# Designing a minibinder for a bacterial ribonuclease P protein

A surface that mixes exposed aromatic rings with arginines and lysines asks a binder to cover greasy patches while accommodating charges that prefer water. This site on the protein component of bacterial ribonuclease P posed that problem for a 68-residue minibinder, two helices joined by a long acidic loop.

Target sequence: MDFGLVSEPEEAAPSSSAAGVRAGSASPRSGRQYLPLRGRESFADVFGTGVWRRQGGVTVVCGPGRDEVPAVGIVASRKKVGGAVQRNRARRRIRAALDCLRLQKGSYIVIASRQVLDAPFEVLVRWLEVTVKEESTRE

Starting binder: SLTLEEILRELRDAAYALVPQWYTGDLDDDDDDDDDDGAPDDSLTPEQRREAEEFAREIEEEIRRRLS

A model of the two together, with the target as the first chain:
């Protein structure tokens, strides 16, 4: 399959500069939402000490944050999600849904499943909202 | 409402997905098509698989110590 096939009359926001919400996803300079969770130690810490919650097609592990700015790592495995195209799409949908939420400080790992690809966007947002909320009973 | 069994399975699957990312140093925080695989294959080398299993085992012990 050669690359010269420029076929799709792309609809995907070709210039996200005019889209509604902004690009500030790289770093939260504008008080934006979160930073990427990086590093083996950070993932291990969150997995080992965090609270595991699942709703619909997402499983989220919520752990303590290191900074005031939340950090998020997204896991999209071939086994659960599919090939590279599907995994990239799942990550993009999850990032977009997280942009609709205001995360509290903390470190979060979002584990995707195939359902992330098929669910209506509003449903995905609700799954994430439920799982990232800290509702630790005070006992 | 995850059970311990479910947590451990999710952890193991996540470890397999994460280890290649650490090994390549290419954390996918951006939209980079890291592969085109329509190919059904084991994406992990034996070394990566062993590392993923060690990662998961270490965390499993931590979880058990904390909760059960």
């Amino acid at each position: 399959m050669d690359f010269g096939l420029v076929s799709e009359p792309e609809e995907a926001a070709p210039s996200s500069s005019a889209a509604g919400v902004r690009a500030g996803s790289a770093s939260p300079r504008s008080g934006r939402q979160y930073l990427p969770l990086r590093g083996r130690e950070s993932f291990a810490d969150v997995f080992g000490t965090g609270v595991w919650r699942r709703q619909g097609g997402v499983t989220v592990v919520c752990g303590p944050g290191r900074d005031e700015v939340p950090a998020v790592g997204i896991v999209a495995s071939r086994k659960k999600v599919g090939g590279a195209v599907q995994r990239n799409r799942a990550r993009r949908r999850i990032r977009a849904a997280l942009d609709c939420l205001r995360l509290q400080k903390g470190s979060y790992i979002v584990i995707a499943s195939r359902q992330v690809l098929d669910a209506p966007f509003e449903v995905l947002v609700r799954w994430l909202e439920v799982t990232v909320k800290e509702e630790s009973t005070r006992e | 409402s995850l059970t311990l069994e479910e947590i451990l399975r999710e952890l193991r699957d996540a470890a397999y997905a994460l280890v290649p990312q650490w090994y390549t140093g290419d954390l996918d925080d951006d939209d980079d098509d890291d592969d085109d695989d329509g190919a059904p294959d084991d994406s992990l080398t034996p070394e990566q698989r062993r590392e993923a299993e060690e990662f998961a085992r270490e965390i499993e012990e931590e979880i058990r110590r904390r909760l059960s």

Every structure and outcome here came from computer prediction, and none was confirmed by experiment. Each step made replacements in the best design so far, the incumbent. Residues belong to the binder unless labelled as the target's.

Step 1. L2D changed a leucine lying against target W52, R53 and R54, while F55W enlarged a second-helix ring touching target R40, F43, A44 and F47. With both introduced, predicted affinity fell. W55 kept those neighbours, but D2 lost its hold. Uncovering the target strand or crowding the aromatic patch could explain the drop.

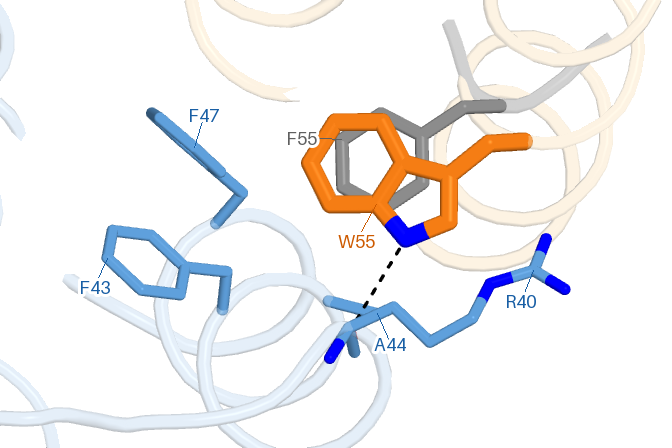
F55W beside target R40, F43, A44 and F47, with the old side chain gray, the new orange and target residues blue. Dashes in these pictures mark polar contacts in a single prediction; some don't hold up in repeat predictions, and the text doesn't count them.

Step 2. E6D and E58D shortened helical glutamates that formed salt bridges with target R54 and R40, respectively. Once they were made, the modelled grip was about as tight as the incumbent's. Both bridges disappeared, suggesting that neither was essential.

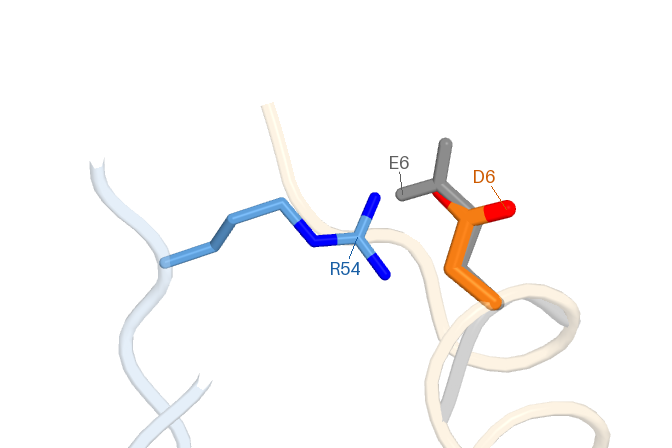
E6D beside target R54.

Step 3. L27E, D31E, D37R and G38A altered the loop, where D31 paired with target R92, L27 grazed target R38, and D37 brushed target R78 and A84. The predicted effect on binding was an improvement, and this became the incumbent. None of the new residues held a lasting contact, so the gain had no clear structural explanation.

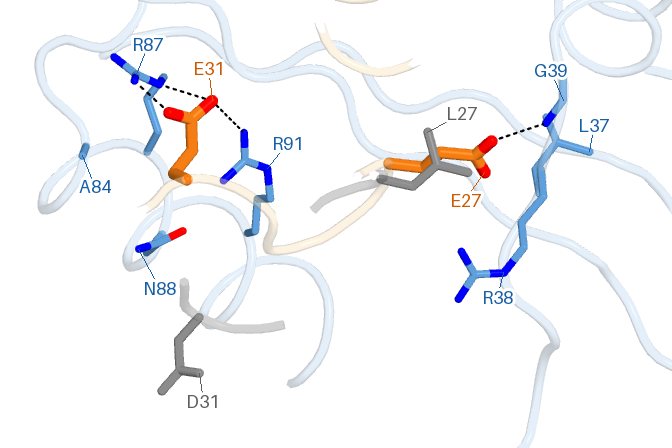
D31E and L27E near target R38, G39, R87 and N88, with the old binder overlaid on the new pose.

Step 4. L2M replaced the leucine on target W52, R53 and R54, and D28E lengthened a loop residue skimming target P36, R38 and R95. The pair was predicted to leave binding unchanged. M2 covered target W52, R54 and T59, and E28 formed a salt bridge with target R38, perhaps too exposed to add much.

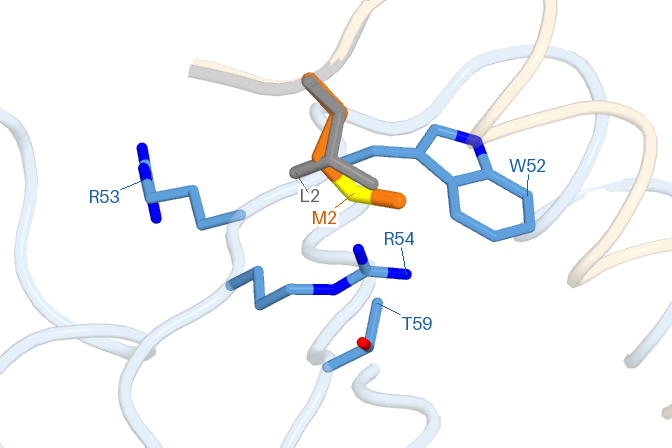
L2M beside target W52, R53, R54 and T59.

Step 5. E10Q, L11F, A17Y and L18W reworked the first helix. E10 had touched target W52, R54 and K80, and the others covered target F43, F47, V75 and S77. With these introduced, computed affinity dropped. Q10 traded salt bridges for hydrogen bonds, the binder shifted, and A14 left target F47, possibly because the larger rings prevented close seating.

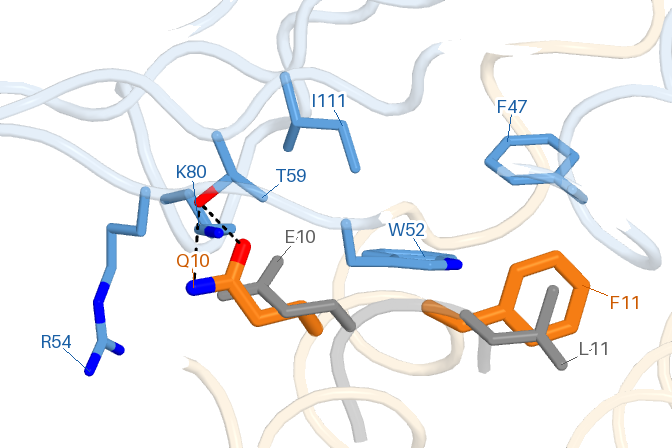
E10Q and L11F among target F47, W52, T59 and K80.

Step 6. L2W, E6T, L11A and A17E changed residues whose partners included target W52, R54, F47 and S77, respectively. The binder was then expected to grip far more loosely. T6 made no stable contact, and F55 came away from target F47. Shrinking L11 may have loosened the nonpolar cluster, though its effect was not isolated.

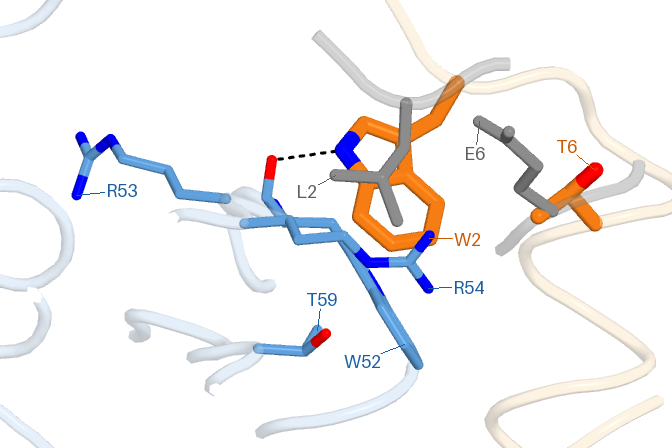
L2W and E6T beside target W52, R53, R54 and T59.

Step 7. E27R, D28T, D29E and I63T altered lightly engaged positions: the aspartates grazed target R95, and I63 brushed target F47, G48 and W52. The computed effect was a reduction in binding. The binder moved and W22 left target F43. A less acidic loop may have suited this basic surface poorly.

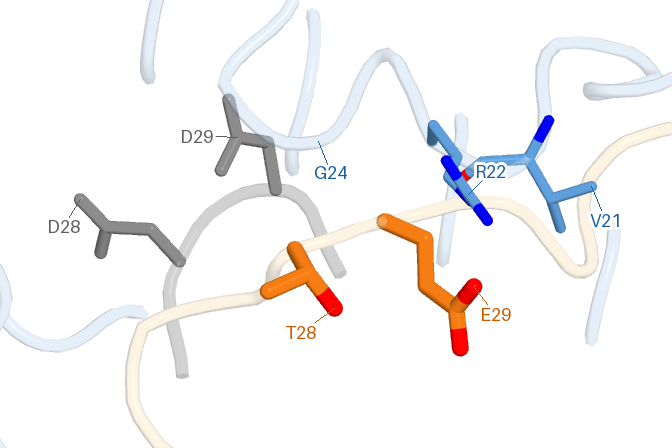
D28T and D29E near target V21, R22 and G24, with the old binder overlaid on the new pose.

Step 8. E10I removed the charge paired with target R54 and K80, and Q21R replaced a glutamine just reaching target R91. Binding was predicted to stay about the same. I10 rested on target W52 and I111, and R21 hydrogen-bonded to the backbone of target I74, plausibly offsetting the lost salt bridges.

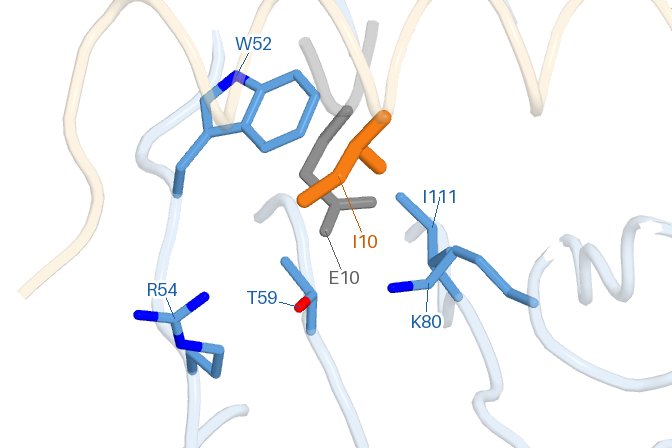
E10I among target W52, R54, K80 and I111.

Step 9. L2N and E10M changed residues on target W52, while F55E and I59L changed residues on target A44 and F47. With all four introduced, predicted affinity fell steeply. The binder could not be placed reliably. Putting a charge against the aromatic patch at position 55 was one plausible cause.

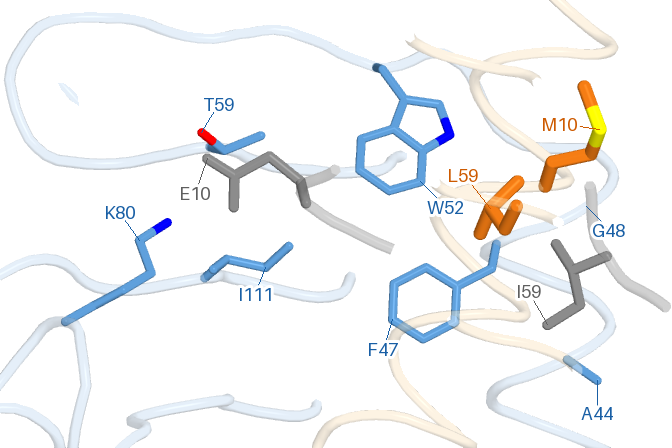
E10M and I59L overlaid on the earlier pose, near target A44, F47, W52 and K80.

Step 10. L2M, at the leucine on target W52, R53 and R54, came with E51D, which shortened a second-helix partner of target R40. Once both were made, the modelled grip tightened, and this became the incumbent. M2 added target T59 to the leucine's contacts, and D51 kept the salt bridge. Since L2M had brought no gain alongside D28E, E51D or the combination may have mattered.

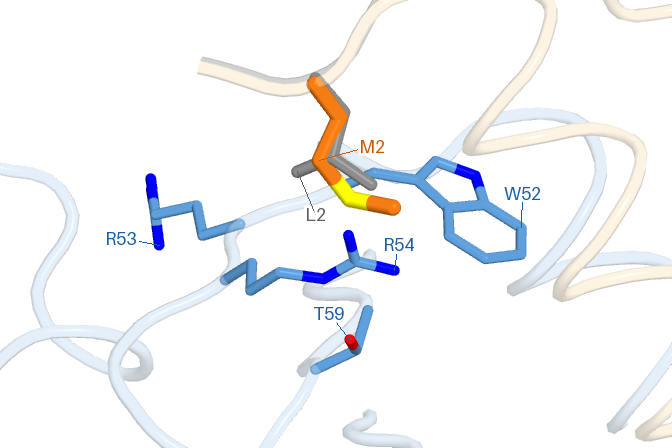
L2M against target W52, R53, R54 and T59.

Step 11. A14E, A17I and L18Q changed the helical face covering target F43, F47, V75 and S77, and D34W changed a free loop position. The predicted effect was a large reduction in binding. No dependable arrangement emerged, conceivably because burying polar groups at 14 and 18 cost too much.

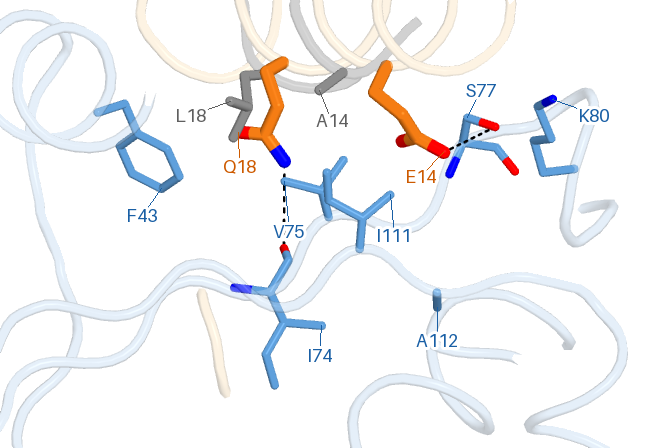
A14E and L18Q near target F43, V75, S77 and I111.

Step 12. I7R replaced a first-helix isoleucine on target W52, and D41E lengthened an unengaged loop residue. Together they were predicted to weaken binding. R7 still touched target W52, but L11 lost that contact and E27 left target R38 and G39. The contacts did not reveal which replacement was responsible.

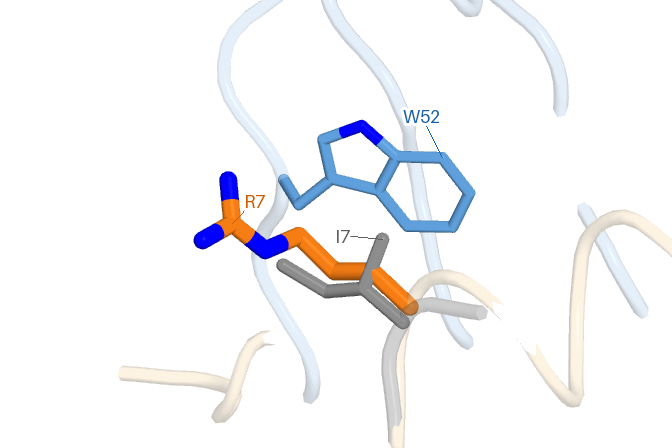
I7R beside target W52.

Step 13. L18A trimmed the leucine on target F43, F47 and V75, while D35R, D51E and R66M changed residues near target N88, R40 and T49, respectively. With these introduced, computed affinity declined. The binder shifted, A18 reached only target F43, and E51 lacked the salt bridge. Lost nonpolar coverage probably contributed.

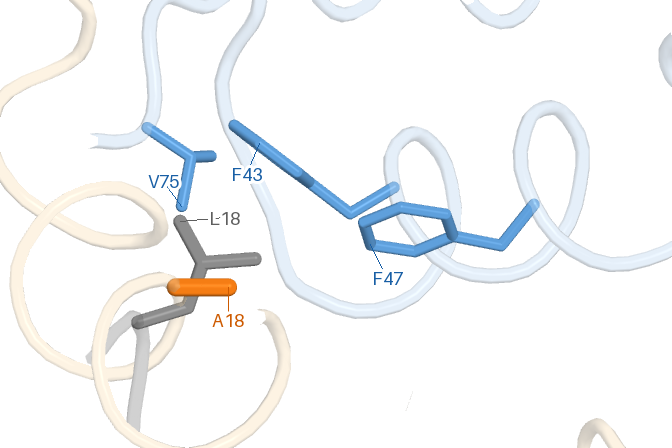
L18A beside target F43, F47 and V75.

Step 14. D30G, D35E, D42E and E62T changed acidic residues. D30 had paired with target R29 and D42 with target R78 and R87, while D35 and E62 lay by target N88 and G48. The expected grip matched the incumbent's. Those bridges vanished, but D41 picked up target R87, suggesting that loop acids could substitute for one another.

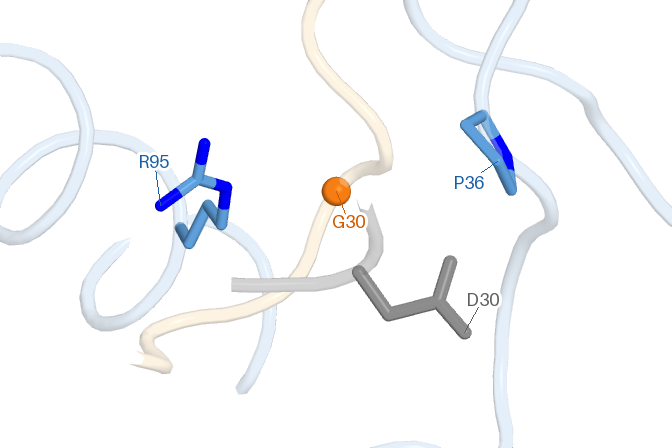
D30G near target P36 and R95, with the old binder overlaid on the new pose.

Step 15. I7M, E27K, S43A and F55N came next. I7 had touched target W52, E27 target R38 and G39, and F55 the patch around target F43 and F47, while S43 was free. The computed effect was a sharp loss of binding. M7 kept its partner, but K27 disengaged and N55 only grazed target R40 and A44. Losing the ring and reversing the charge were both plausible causes.

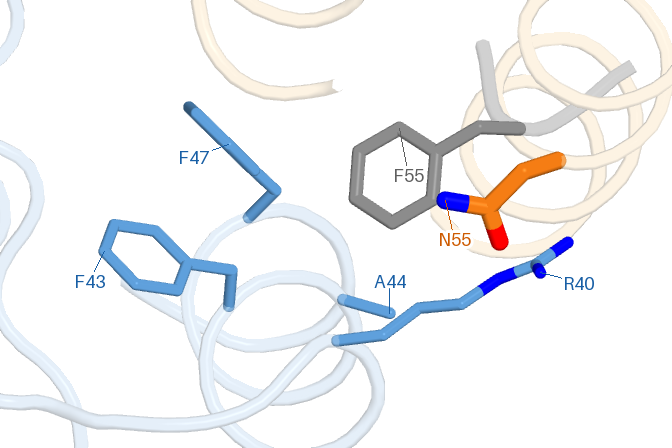
F55N beside target R40, F43, A44 and F47.

Step 16. I7R, at the contact with target W52, was paired with D35E, at a residue skimming target N88. They were predicted to leave binding unchanged. E35 had no lasting partner and R7 stayed on the tryptophan, where its long side chain may have stood in for isoleucine.

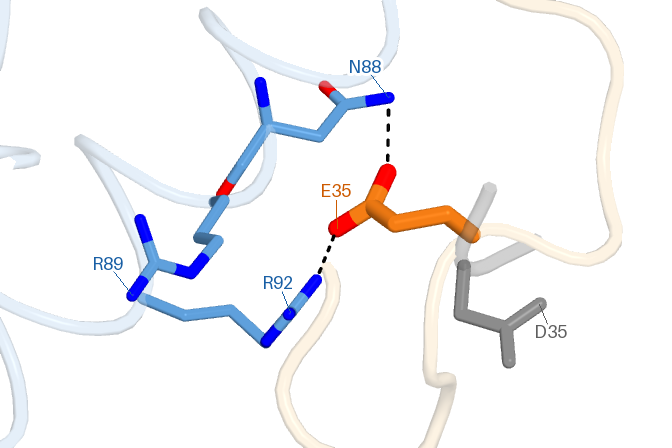
D35E near target N88, R89 and R92.

Step 17. I7R again replaced the isoleucine on target W52, now with D29E at a loop residue brushing target R38. With both introduced, predicted affinity held steady. R7 kept its contact and E29 made a backbone hydrogen bond with target R95. E6 lost its bridge to target R54, which again looked dispensable.

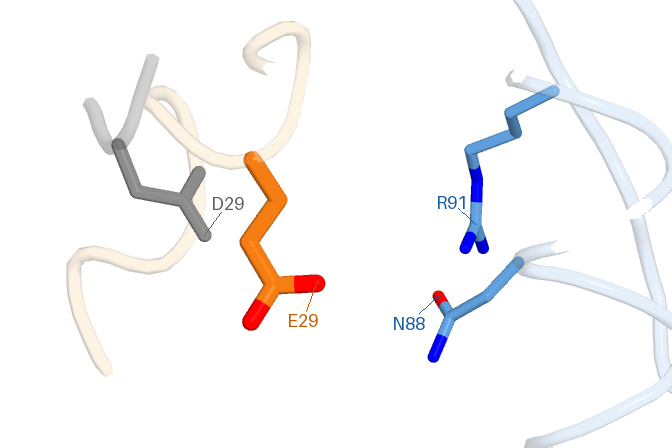
D29E near target N88 and R91, with the old binder overlaid on the new pose.

Step 18. D30T removed the charge paired with target R29, and I59T changed a second-helix residue on target A44 and F47. Once they were made, the modelled grip loosened. T30 disengaged and the binder's T59 kept only target F47. Because D30 had been replaced without net cost in step 14, the smaller, more polar residue at 59 was the likelier cause.

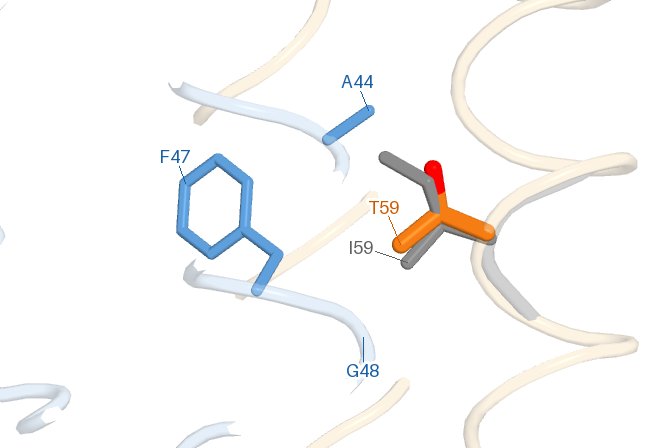
I59T beside target A44, F47 and G48.

Step 19. I7R and D30N changed the residues meeting target W52 and R29, respectively. The predicted effect on binding was neutral. R7 stayed on the ring, and N30 lost the salt bridge with little apparent consequence. Arginine at 7 thus seemed tolerable, pointing to D41E or the pairing as the trouble in step 12.

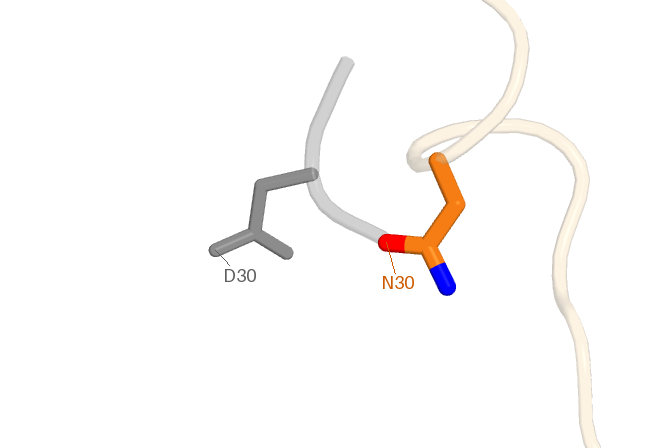
D30N, with the old binder overlaid on the new pose and no target residue close enough to draw.

The best design overall came from step 10, carrying L2M and E51D on top of L27E, D31E, D37R and G38A. It was predicted to bind better than the start, with a confidently modelled interface.

Final binder: SMTLEEILRELRDAAYALVPQWYTGDEDDDEDDDDDRAAPDDSLTPEQRRDAEEFAREIEEEIRRRLS

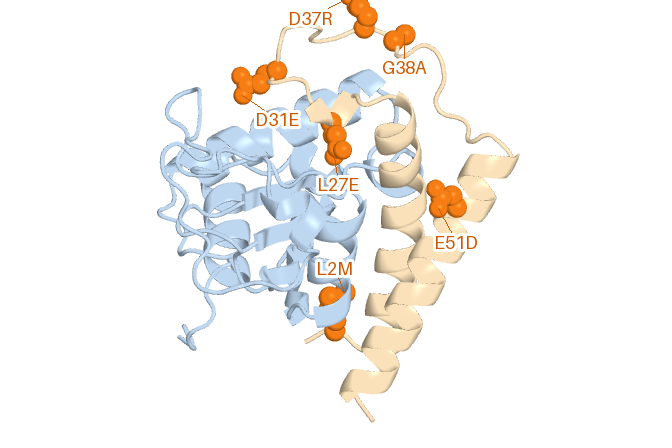
The final complex, with the target pale blue, the binder pale orange and side chains that differ from the start as orange spheres.

The predictions favored a nonpolar face over target F43 and F47, built from L11, A14, L18, W22, F55 and I59, with a small A17 beside target S77. They preferred an aromatic ring at 55 and medium aliphatic side chains at 11, 18 and 59. Variants that made this face polar, trimmed it or enlarged it all fared worse, although each carried several replacements. At target W52, methionine or leucine suited position 2, while 7 and 10 were more forgiving.

Around that core, the predictions favored D51 beside target R40 and a broadly acidic loop, with E27 by target R38 and G39. Several salt bridges appeared expendable, so the main things to avoid were charge within the nonpolar face, lost coverage of the target's rings and, more tentatively, a basic residue at 27.